# Designing a nanobody against a DUF433 domain-containing protein

Target, a bacterial DUF433 domain-containing protein: MDEQELIERYIDLETDRYPGGRADARLREYGVPVWALIGQLRALDGNVDELARDYELPREAVEAALGYYRCNKEYIDARLLLNSA

Starting nanobody (VHH): QVQLVESGGGLVQAGGSLRLSCAASRSDVNLLDMGWYRQAPGKQRELVADINNRGEIYYADSVKGRFTIARDNAKNTAYLQMNSLKPEDTAVYYCNALEGSGFIRNLWGQGTQVTVSS

Co-folded model of the target and the binder:
Amino acid sequence: MDEQELIERYIDLETDRYPGGRADARLREYGVPVWALIGQLRALDGNVDELARDYELPREAVEAALGYYRCNKEYIDARLLLNSA
Amino acid sequence: QVQLVESGGGLVQAGGSLRLSCAASRSDVNLLDMGWYRQAPGKQRELVADINNRGEIYYADSVKGRFTIARDNAKNTAYLQMNSLKPEDTAVYYCNALEGSGFIRNLWGQGTQVTVSS
């Protein structure tokens, strides 16, 4: 399944419902923000399998979050920096 | 281990007001975004209002101007002031919060019924 199809399946793209817009996108159904997954992935030194296991997510949902991040990197990185302020 | 405890729901006539509260069960938590969702019978759960830890706020169009969300970070509590209530506001209202600093949990309250009679 290509990256865009994963994103559309797993990421709630109606992001104007959140204060941060694209920066605040969440997984459909599970409700976990993409920025939270990216932050934890960094703490896990890029271990995607461990991330999926820790959050009890399908591997494809995590891959979709990674794909979304690659397309919206600037927004997600800025949100992560704001959490530490 | 951390629970969100909702209160303030009930029955009210159209045009009336209610104030919902949502408090974390422990004080040693780091709450980020807090918000309120609602679900009416036969409908999908929808976001009503959200406030992040910087105080930035979102309201659904259907409640804008009538509802006000606020938070008290010292008490780990969010409030939803609901004014000018309408029958279509009838729903179970759920508190939602993000909690953590590394591993972020998406927490839900048990829900509180709001019923607006005409």

The target site combines a loop-rich stretch (R17, Y18, P19, D24, R26), a largely helical surface (P33, W35, A36, Q40, Y55) and a helix near the C terminus (R79, L82, N83). At the start, the binder's CDR1 reaches W35 and R79, CDR2 reaches R17, P19 and L82, and CDR3 spans R26 and the helical surface.

All structures and binding effects here are computed, with no experimental measurement behind them. Numbering is sequential along each chain, and substitutions are always in the binder.

## Round 1: positions 54, 56 and 103

The predicted effect on binding of R to Y at position 54, E to W at position 56 and F to L at position 103 is roughly neutral. Y54 still rests on the target's L82 without placing a positive charge beside R79, and W56 covers target P19 and G20. L103, however, loses the phenylalanine's contact with target Q40. Gains and losses may cancel, and the starting design stays.

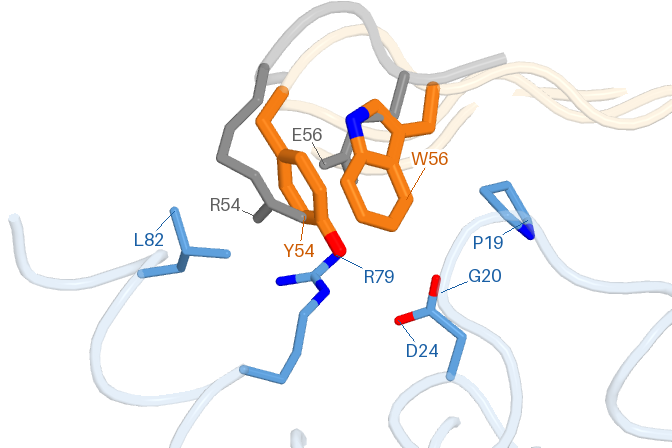
R to Y at position 54 and E to W at position 56 near target P19, G20, R79 and L82, with old side chains gray, new ones orange and target residues blue. These views use one predicted model apiece and draw its polar contacts as dashes; only those that persist from model to model count as bonds in the text.

## Round 2: positions 33 and 50

For D to E at position 33 with D to Y at position 50, the prediction is a large gain of affinity. The binder shifts on the target. E33 forms a salt bridge with target R26, whereas D33 paired with R79 and sat near the like-charged D24. D50 hardly reached the target, but Y50 lies against Y18, P19 and R26 and hydrogen-bonds to R26. Either substitution could contribute, and both enter the best design so far.

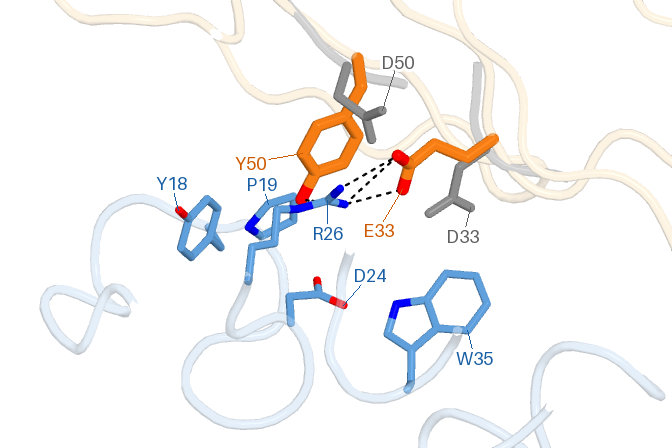
D to E at position 33 and D to Y at position 50 near target Y18, P19, D24 and R26, with the old binder overlaid on the new pose.

## Round 3: position 56

E to F at position 56 leaves a much weaker binder in the prediction. Both side chains touch the target's P19, and phenylalanine removes a negative charge near D24, so the contacts do not explain the loss. E56 is retained.

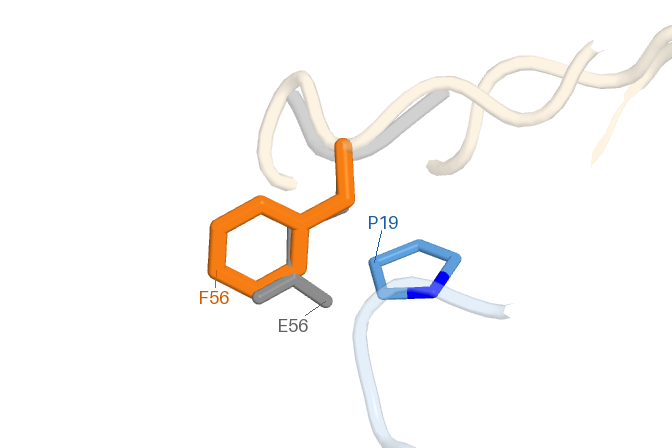
E to F at position 56 beside target P19.

## Round 4: position 56

What E to N at position 56 produces is much weaker predicted binding. N56 also touches target P19, while the binder's I104 loses contact with G39. Removing the charge near target D24 is evidently not enough by itself, and E56 stays.

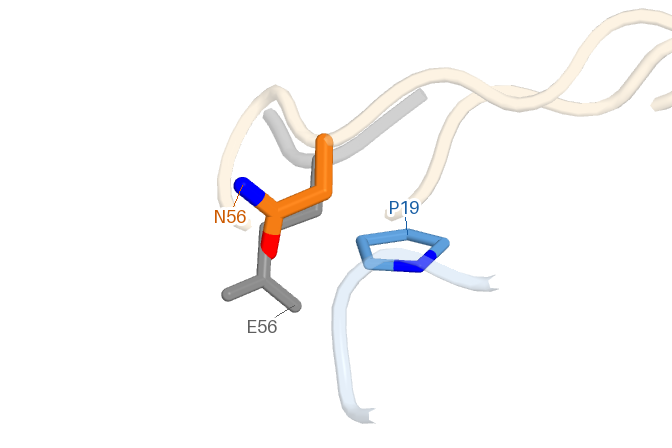
E to N at position 56 beside target P19.

## Round 5: positions 33 and 58

Bearing E to G at position 33 and Y to D at position 58, the binder is expected to bind less strongly. Glycine gives up the salt bridge to target R26. D58 gains one to R17 but loses the tyrosine's contact with Y18, and the pose shifts. The new charge pairing apparently falls short of what is lost, and neither substitution is kept.

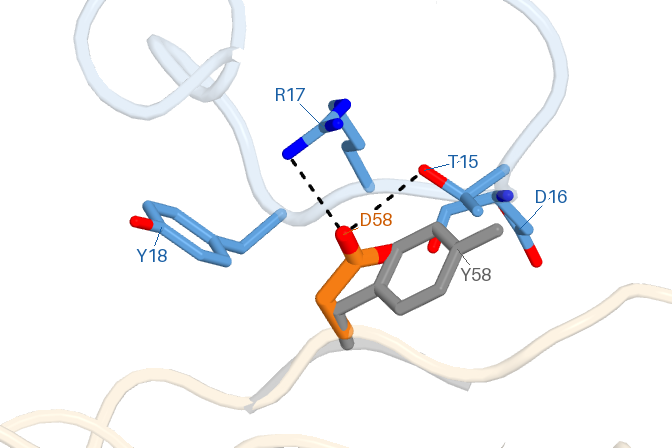
Y to D at position 58 near target D16, R17 and Y18, with the old binder overlaid on the new pose.

## Round 6: positions 33, 56 and 104

The computed effect of E to N at position 33, E to G at position 56 and I to V at position 104 is strongly detrimental. The variant cannot be placed reliably, so its contacts are unknown. It removes the charge that paired with target R26, the side chain on P19 and part of the one against A36 and G39. All three are dropped.

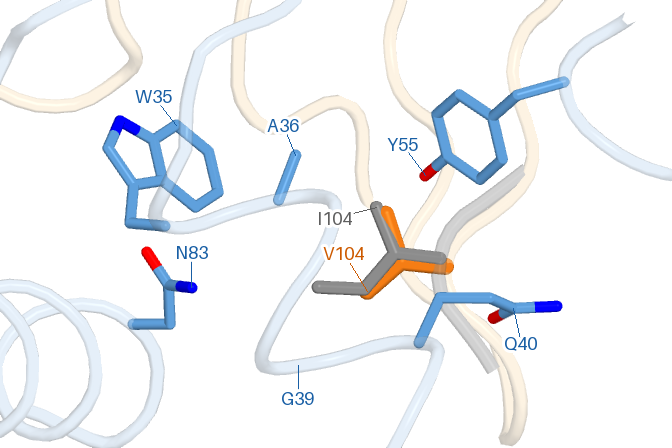
I to V at position 104 near target A36, G39, Q40 and Y55, with the variant overlaid on the earlier design's pose.

## Round 7: position 98

For L to M at position 98, the predicted outcome is a gain of affinity. This CDR3 residue keeps its contacts with the target's P33, W35 and A36 and now also reaches Y55. The longer, flexible side chain probably fills this hydrophobic patch more completely. M98 joins the best design so far.

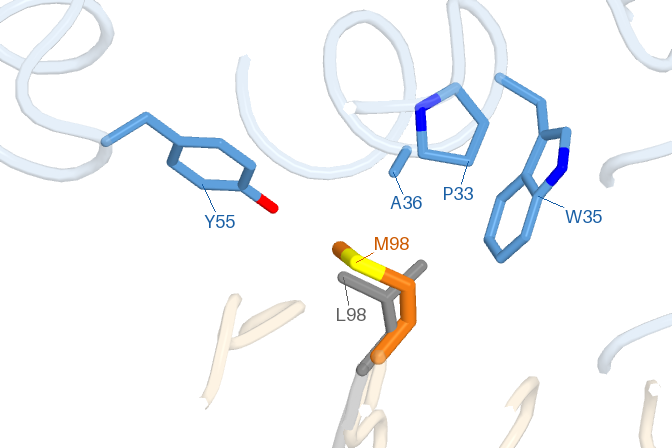
L to M at position 98 among target P33, W35, A36 and Y55.

## Round 8: positions 33 and 53

E to T at position 33 with N to E at position 53 leaves the binder much weaker, as modelled. T33 only grazes target R26. E53, replacing a residue that scarcely met N83, gains a salt bridge to R79, but the binder's L32 comes away from W35 and N83. As in round 5, a salt bridge elsewhere does not seem to replace the one to R26. The pair is discarded.

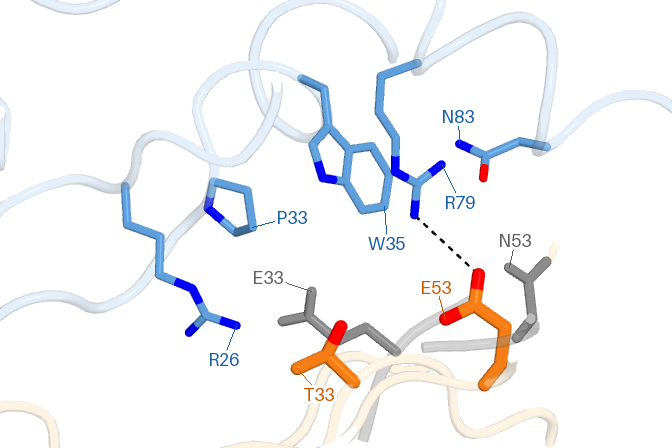
E to T at position 33 and N to E at position 53 near target R26, W35, R79 and N83.

## Round 9: position 106

What N to L at position 106 yields is far weaker computed binding. Leucine adds target V32 to the asparagine's contact with Y55, but the binder's M98 loses Y55, I104 loses G39 and R54 loses L82. The local gain may come at the cost of unsettling other residues. N106 stays.

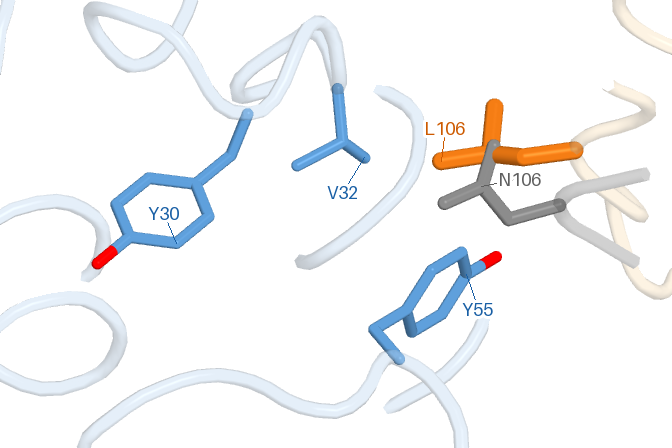
N to L at position 106 near target Y30, V32 and Y55.

## Round 10: positions 58 and 106

With Y to R at position 58 and N to Y at position 106, the binder is predicted to bind much less strongly. No dependable pose emerges. Arginine could be repelled by target R17, which Y58 lay against along with Y18, and tyrosine could crowd the space beside Y55. Neither is carried forward.

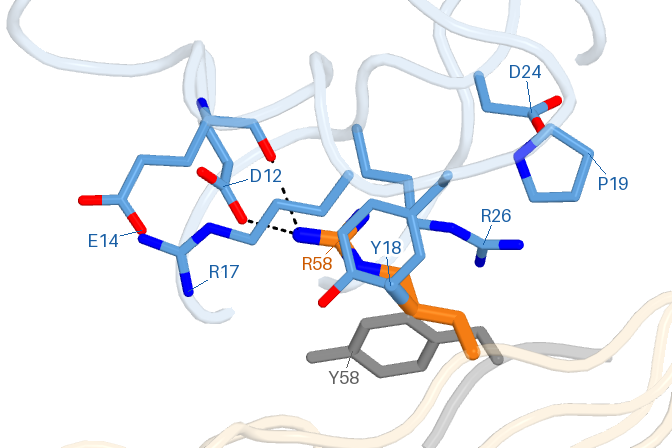
Y to R at position 58 near target R17, Y18 and P19.

## Round 11: positions 50 and 52

The modelled effect of Y to S at position 50 and N to I at position 52 is highly unfavorable, and the binder's placement becomes uncertain. N52 only brushed target R79, whereas Y50 covered Y18, P19 and R26, making the missing ring the likelier cause. The best design so far is unchanged.

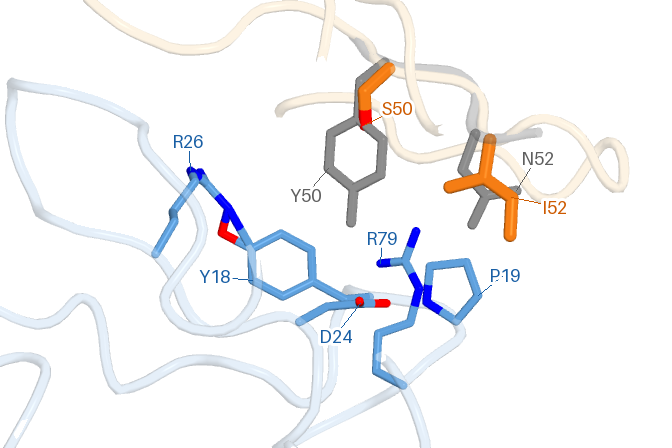
Y to S at position 50 and N to I at position 52 near target Y18, P19, R26 and R79.

## Round 12: positions 33, 103 and 104

For E to W at position 33, F to L at position 103 and I to N at position 104, the prediction is a large loss of affinity. There is no trustworthy pose to inspect. Tryptophan cannot form the salt bridge to target R26, leucine offers less surface to Q40, A43 and L44, and asparagine is a polar replacement beside A36 and G39. Their shares cannot be separated, and none is kept.

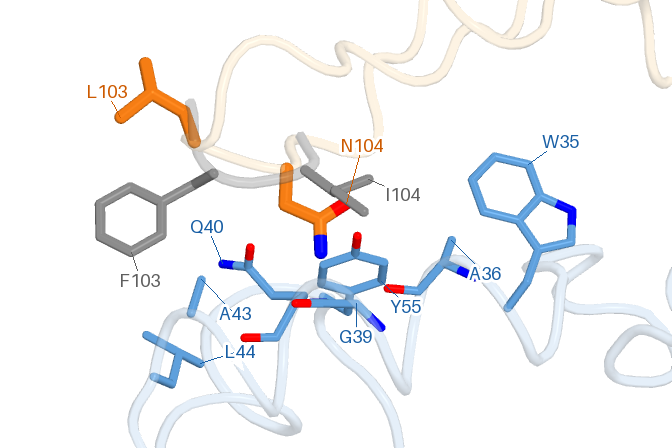
F to L at position 103 and I to N at position 104 near target A36, G39, Q40, A43 and L44, with the variant overlaid on the earlier design's pose.

## Round 13: position 103

F to L at position 103, on its own, leaves a far weaker predicted binder. Phenylalanine spans the target's Q40, A43 and L44, while leucine reaches only A43, and the binder's M98 also loses Y55. The broad ring appears to matter here. The same substitution was tolerated in round 1, but with other changes and in the earlier pose. F103 stays.

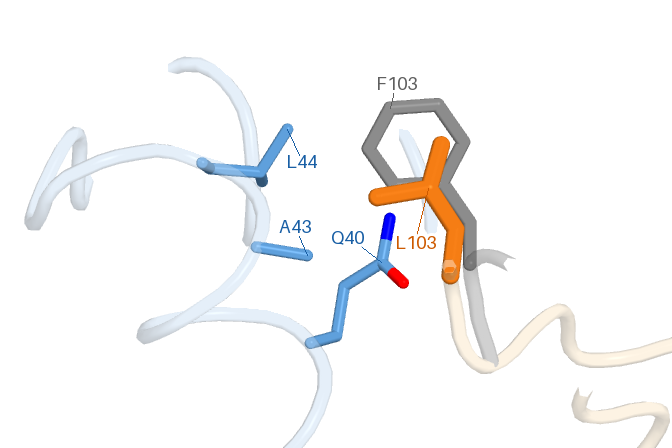
F to L at position 103 beside target Q40, A43 and L44.

## Round 14: positions 32, 53 and 58

What L to D at position 32, N to T at position 53 and Y to P at position 58 produce is much weaker expected binding, with no reliable pose. Aspartate puts a charge where leucine met target W35 and N83, and proline removes the aromatic ring from R17 and Y18. Either seems costlier than changing N53, which had little contact. The variant is set aside.

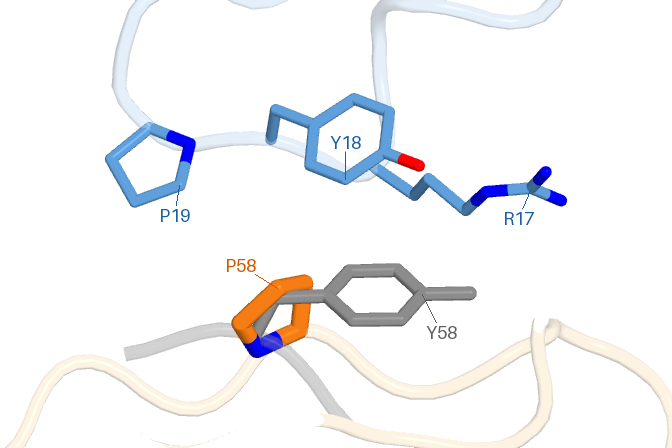
Y to P at position 58 beside target R17, Y18 and P19.

## Round 15: positions 30, 50 and 58

Bearing N to S at position 30, Y to D at position 50 and Y to A at position 58, the binder binds far less strongly in the prediction. The pose shifts, and S30 loses the asparagine's slight touch on target N83. A58 still meets R17 and Y18, but D50 only skims R26 and leaves Y18 and P19. This again suggests that a ring suits position 50. None is adopted.

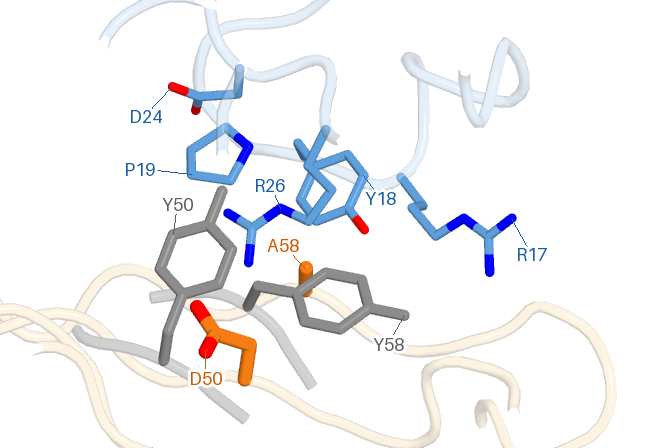
Y to D at position 50 and Y to A at position 58 near target R17, Y18, P19 and R26.

## Round 16: positions 50, 56 and 98

The predicted effect of Y to F at position 50, E to I at position 56 and M to W at position 98 is favorable. F50 keeps the contacts with target Y18, P19 and R26, so the hydroxyl seems dispensable. I56 stays on P19 without a charge near D24. W98 adds target V32 to P33, W35, A36 and Y55.

Elsewhere, the binder's N30 and L32 gain hydrogen bonds to N83 and R79, while framework contacts with target E29 and G31 disappear. The wider coverage by W98 is a plausible contributor, but no substitution is isolated. All three enter the best design so far.

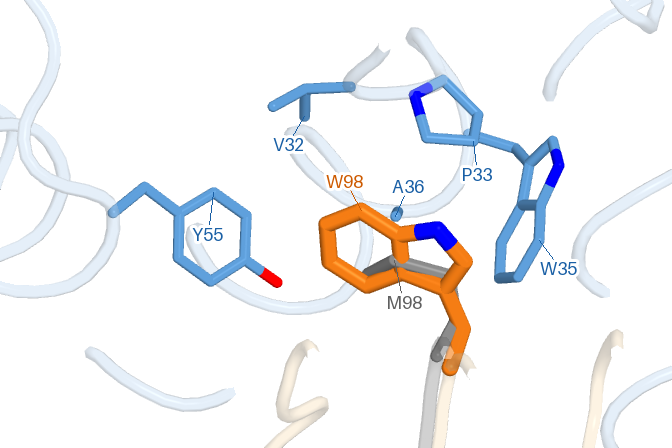
M to W at position 98 among target V32, P33, W35, A36 and Y55.

## Round 17: positions 57, 103 and 104

For I to F at position 57, F to E at position 103 and I to M at position 104, the computed outcome is a steep loss of affinity. The pose is unresolved. I57 had little contact with target P19, but E103 brings a charge to the nonpolar A43 and L44, and M104 alters the shape against A36 and G39. The CDR3 changes are the likelier culprits, and all three are dropped.

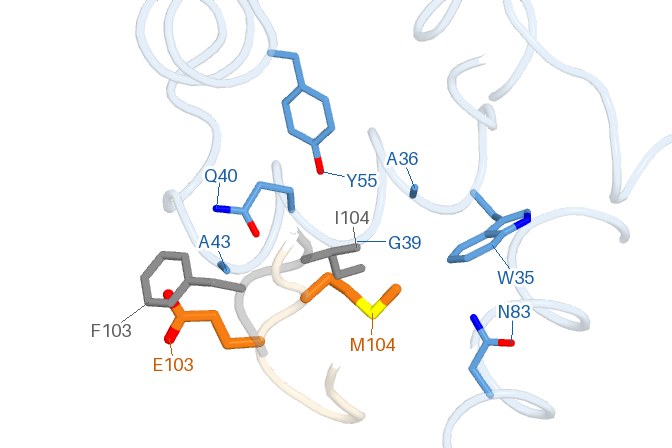
F to E at position 103 and I to M at position 104 near target A36, G39, Q40 and A43.

## Round 18: positions 53 and 98

N to R at position 53 with W to L at position 98 leaves a binder predicted to be much weaker. R53 preserves the hydrogen bond to the backbone of target L82. L98 retains W35 and A36 but loses V32, P33 and Y55. That fits the preference for a longer side chain in round 7, although R53 may share the blame. N53 and W98 stay.

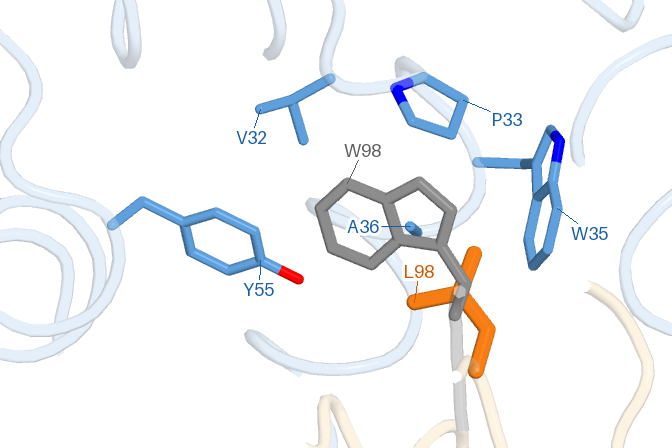
W to L at position 98 among target V32, P33, W35, A36 and Y55.

## Round 19: positions 30, 50 and 103

What N to S at position 30, F to S at position 50 and F to L at position 103 give is far weaker modelled binding, without a credible pose. N30 had hydrogen-bonded to the backbone of target N83, F50 covered Y18, P19 and R26, and F103 met A43 and L44. Losing both rings probably removes too much packing, and the variant is not kept.

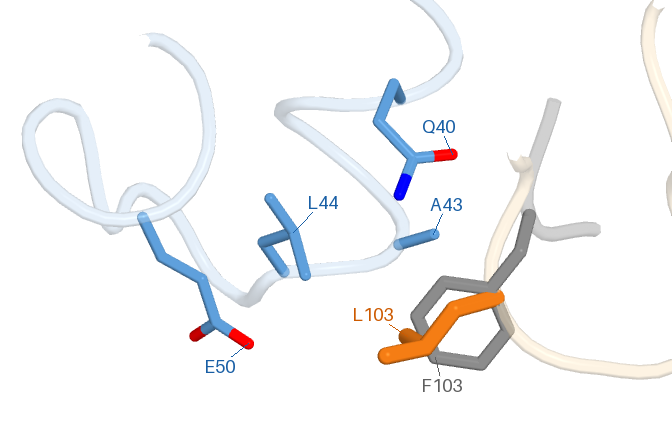
F to L at position 103 near target Q40, A43 and L44.

## The final design

The best design overall comes from round 16: QVQLVESGGGLVQAGGSLRLSCAASRSDVNLLEMGWYRQAPGKQRELVAFINNRGIIYYADSVKGRFTIARDNAKNTAYLQMNSLKPEDTAVYYCNAWEGSGFIRNLWGQGTQVTVSS

It differs from the start by D to E at position 33, D to F at position 50, E to I at position 56 and L to W at position 98. Its interface is modelled with confidence, and its predicted binding is far stronger than the starting design's.

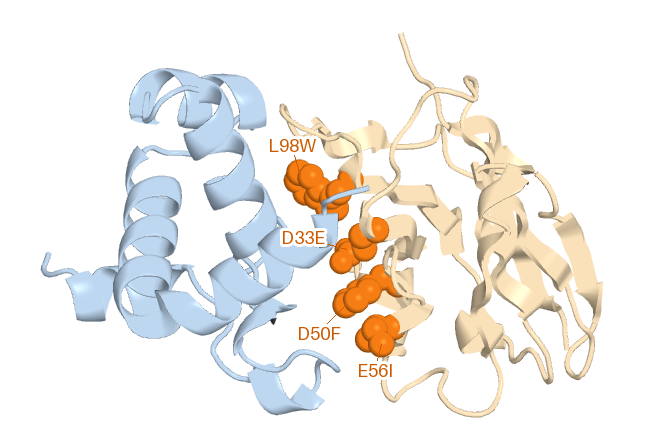
The final complex, with the target pale blue, the binder pale orange and side chains that differ from the start as orange spheres.

## What this target wants

The predictions favor broad hydrophobic coverage of the helical surface by the binder's CDR3. Position 98 does best with a large side chain that reaches from target P33 and W35 to Y55, and position 103 with phenylalanine against A43 and L44. Substitutions made alone support both preferences. I104 fits against A36 and G39 while its backbone hydrogen-bonds to Q40 and Y55, though it is only ever replaced in combination.

On the target's loop, the predictions favor an aromatic ring at binder position 50 over Y18, P19 and R26, glutamate at 33 to pair with R26, and tyrosine at 58 against R17 and Y18. These preferences rest on combined substitutions. The binder's N30, L32, N53 and R54 complete the interface along the helix bearing R79, L82 and N83.

The predictions argue against shrinking the rings at binder positions 50, 58 and 103, trading away the R26 salt bridge, or enlarging N106. Position 56 has no simple rule: isoleucine is part of an improved design, yet phenylalanine and asparagine each fare much worse alone. An added contact or a removed like charge needs to be judged by what happens across the whole interface.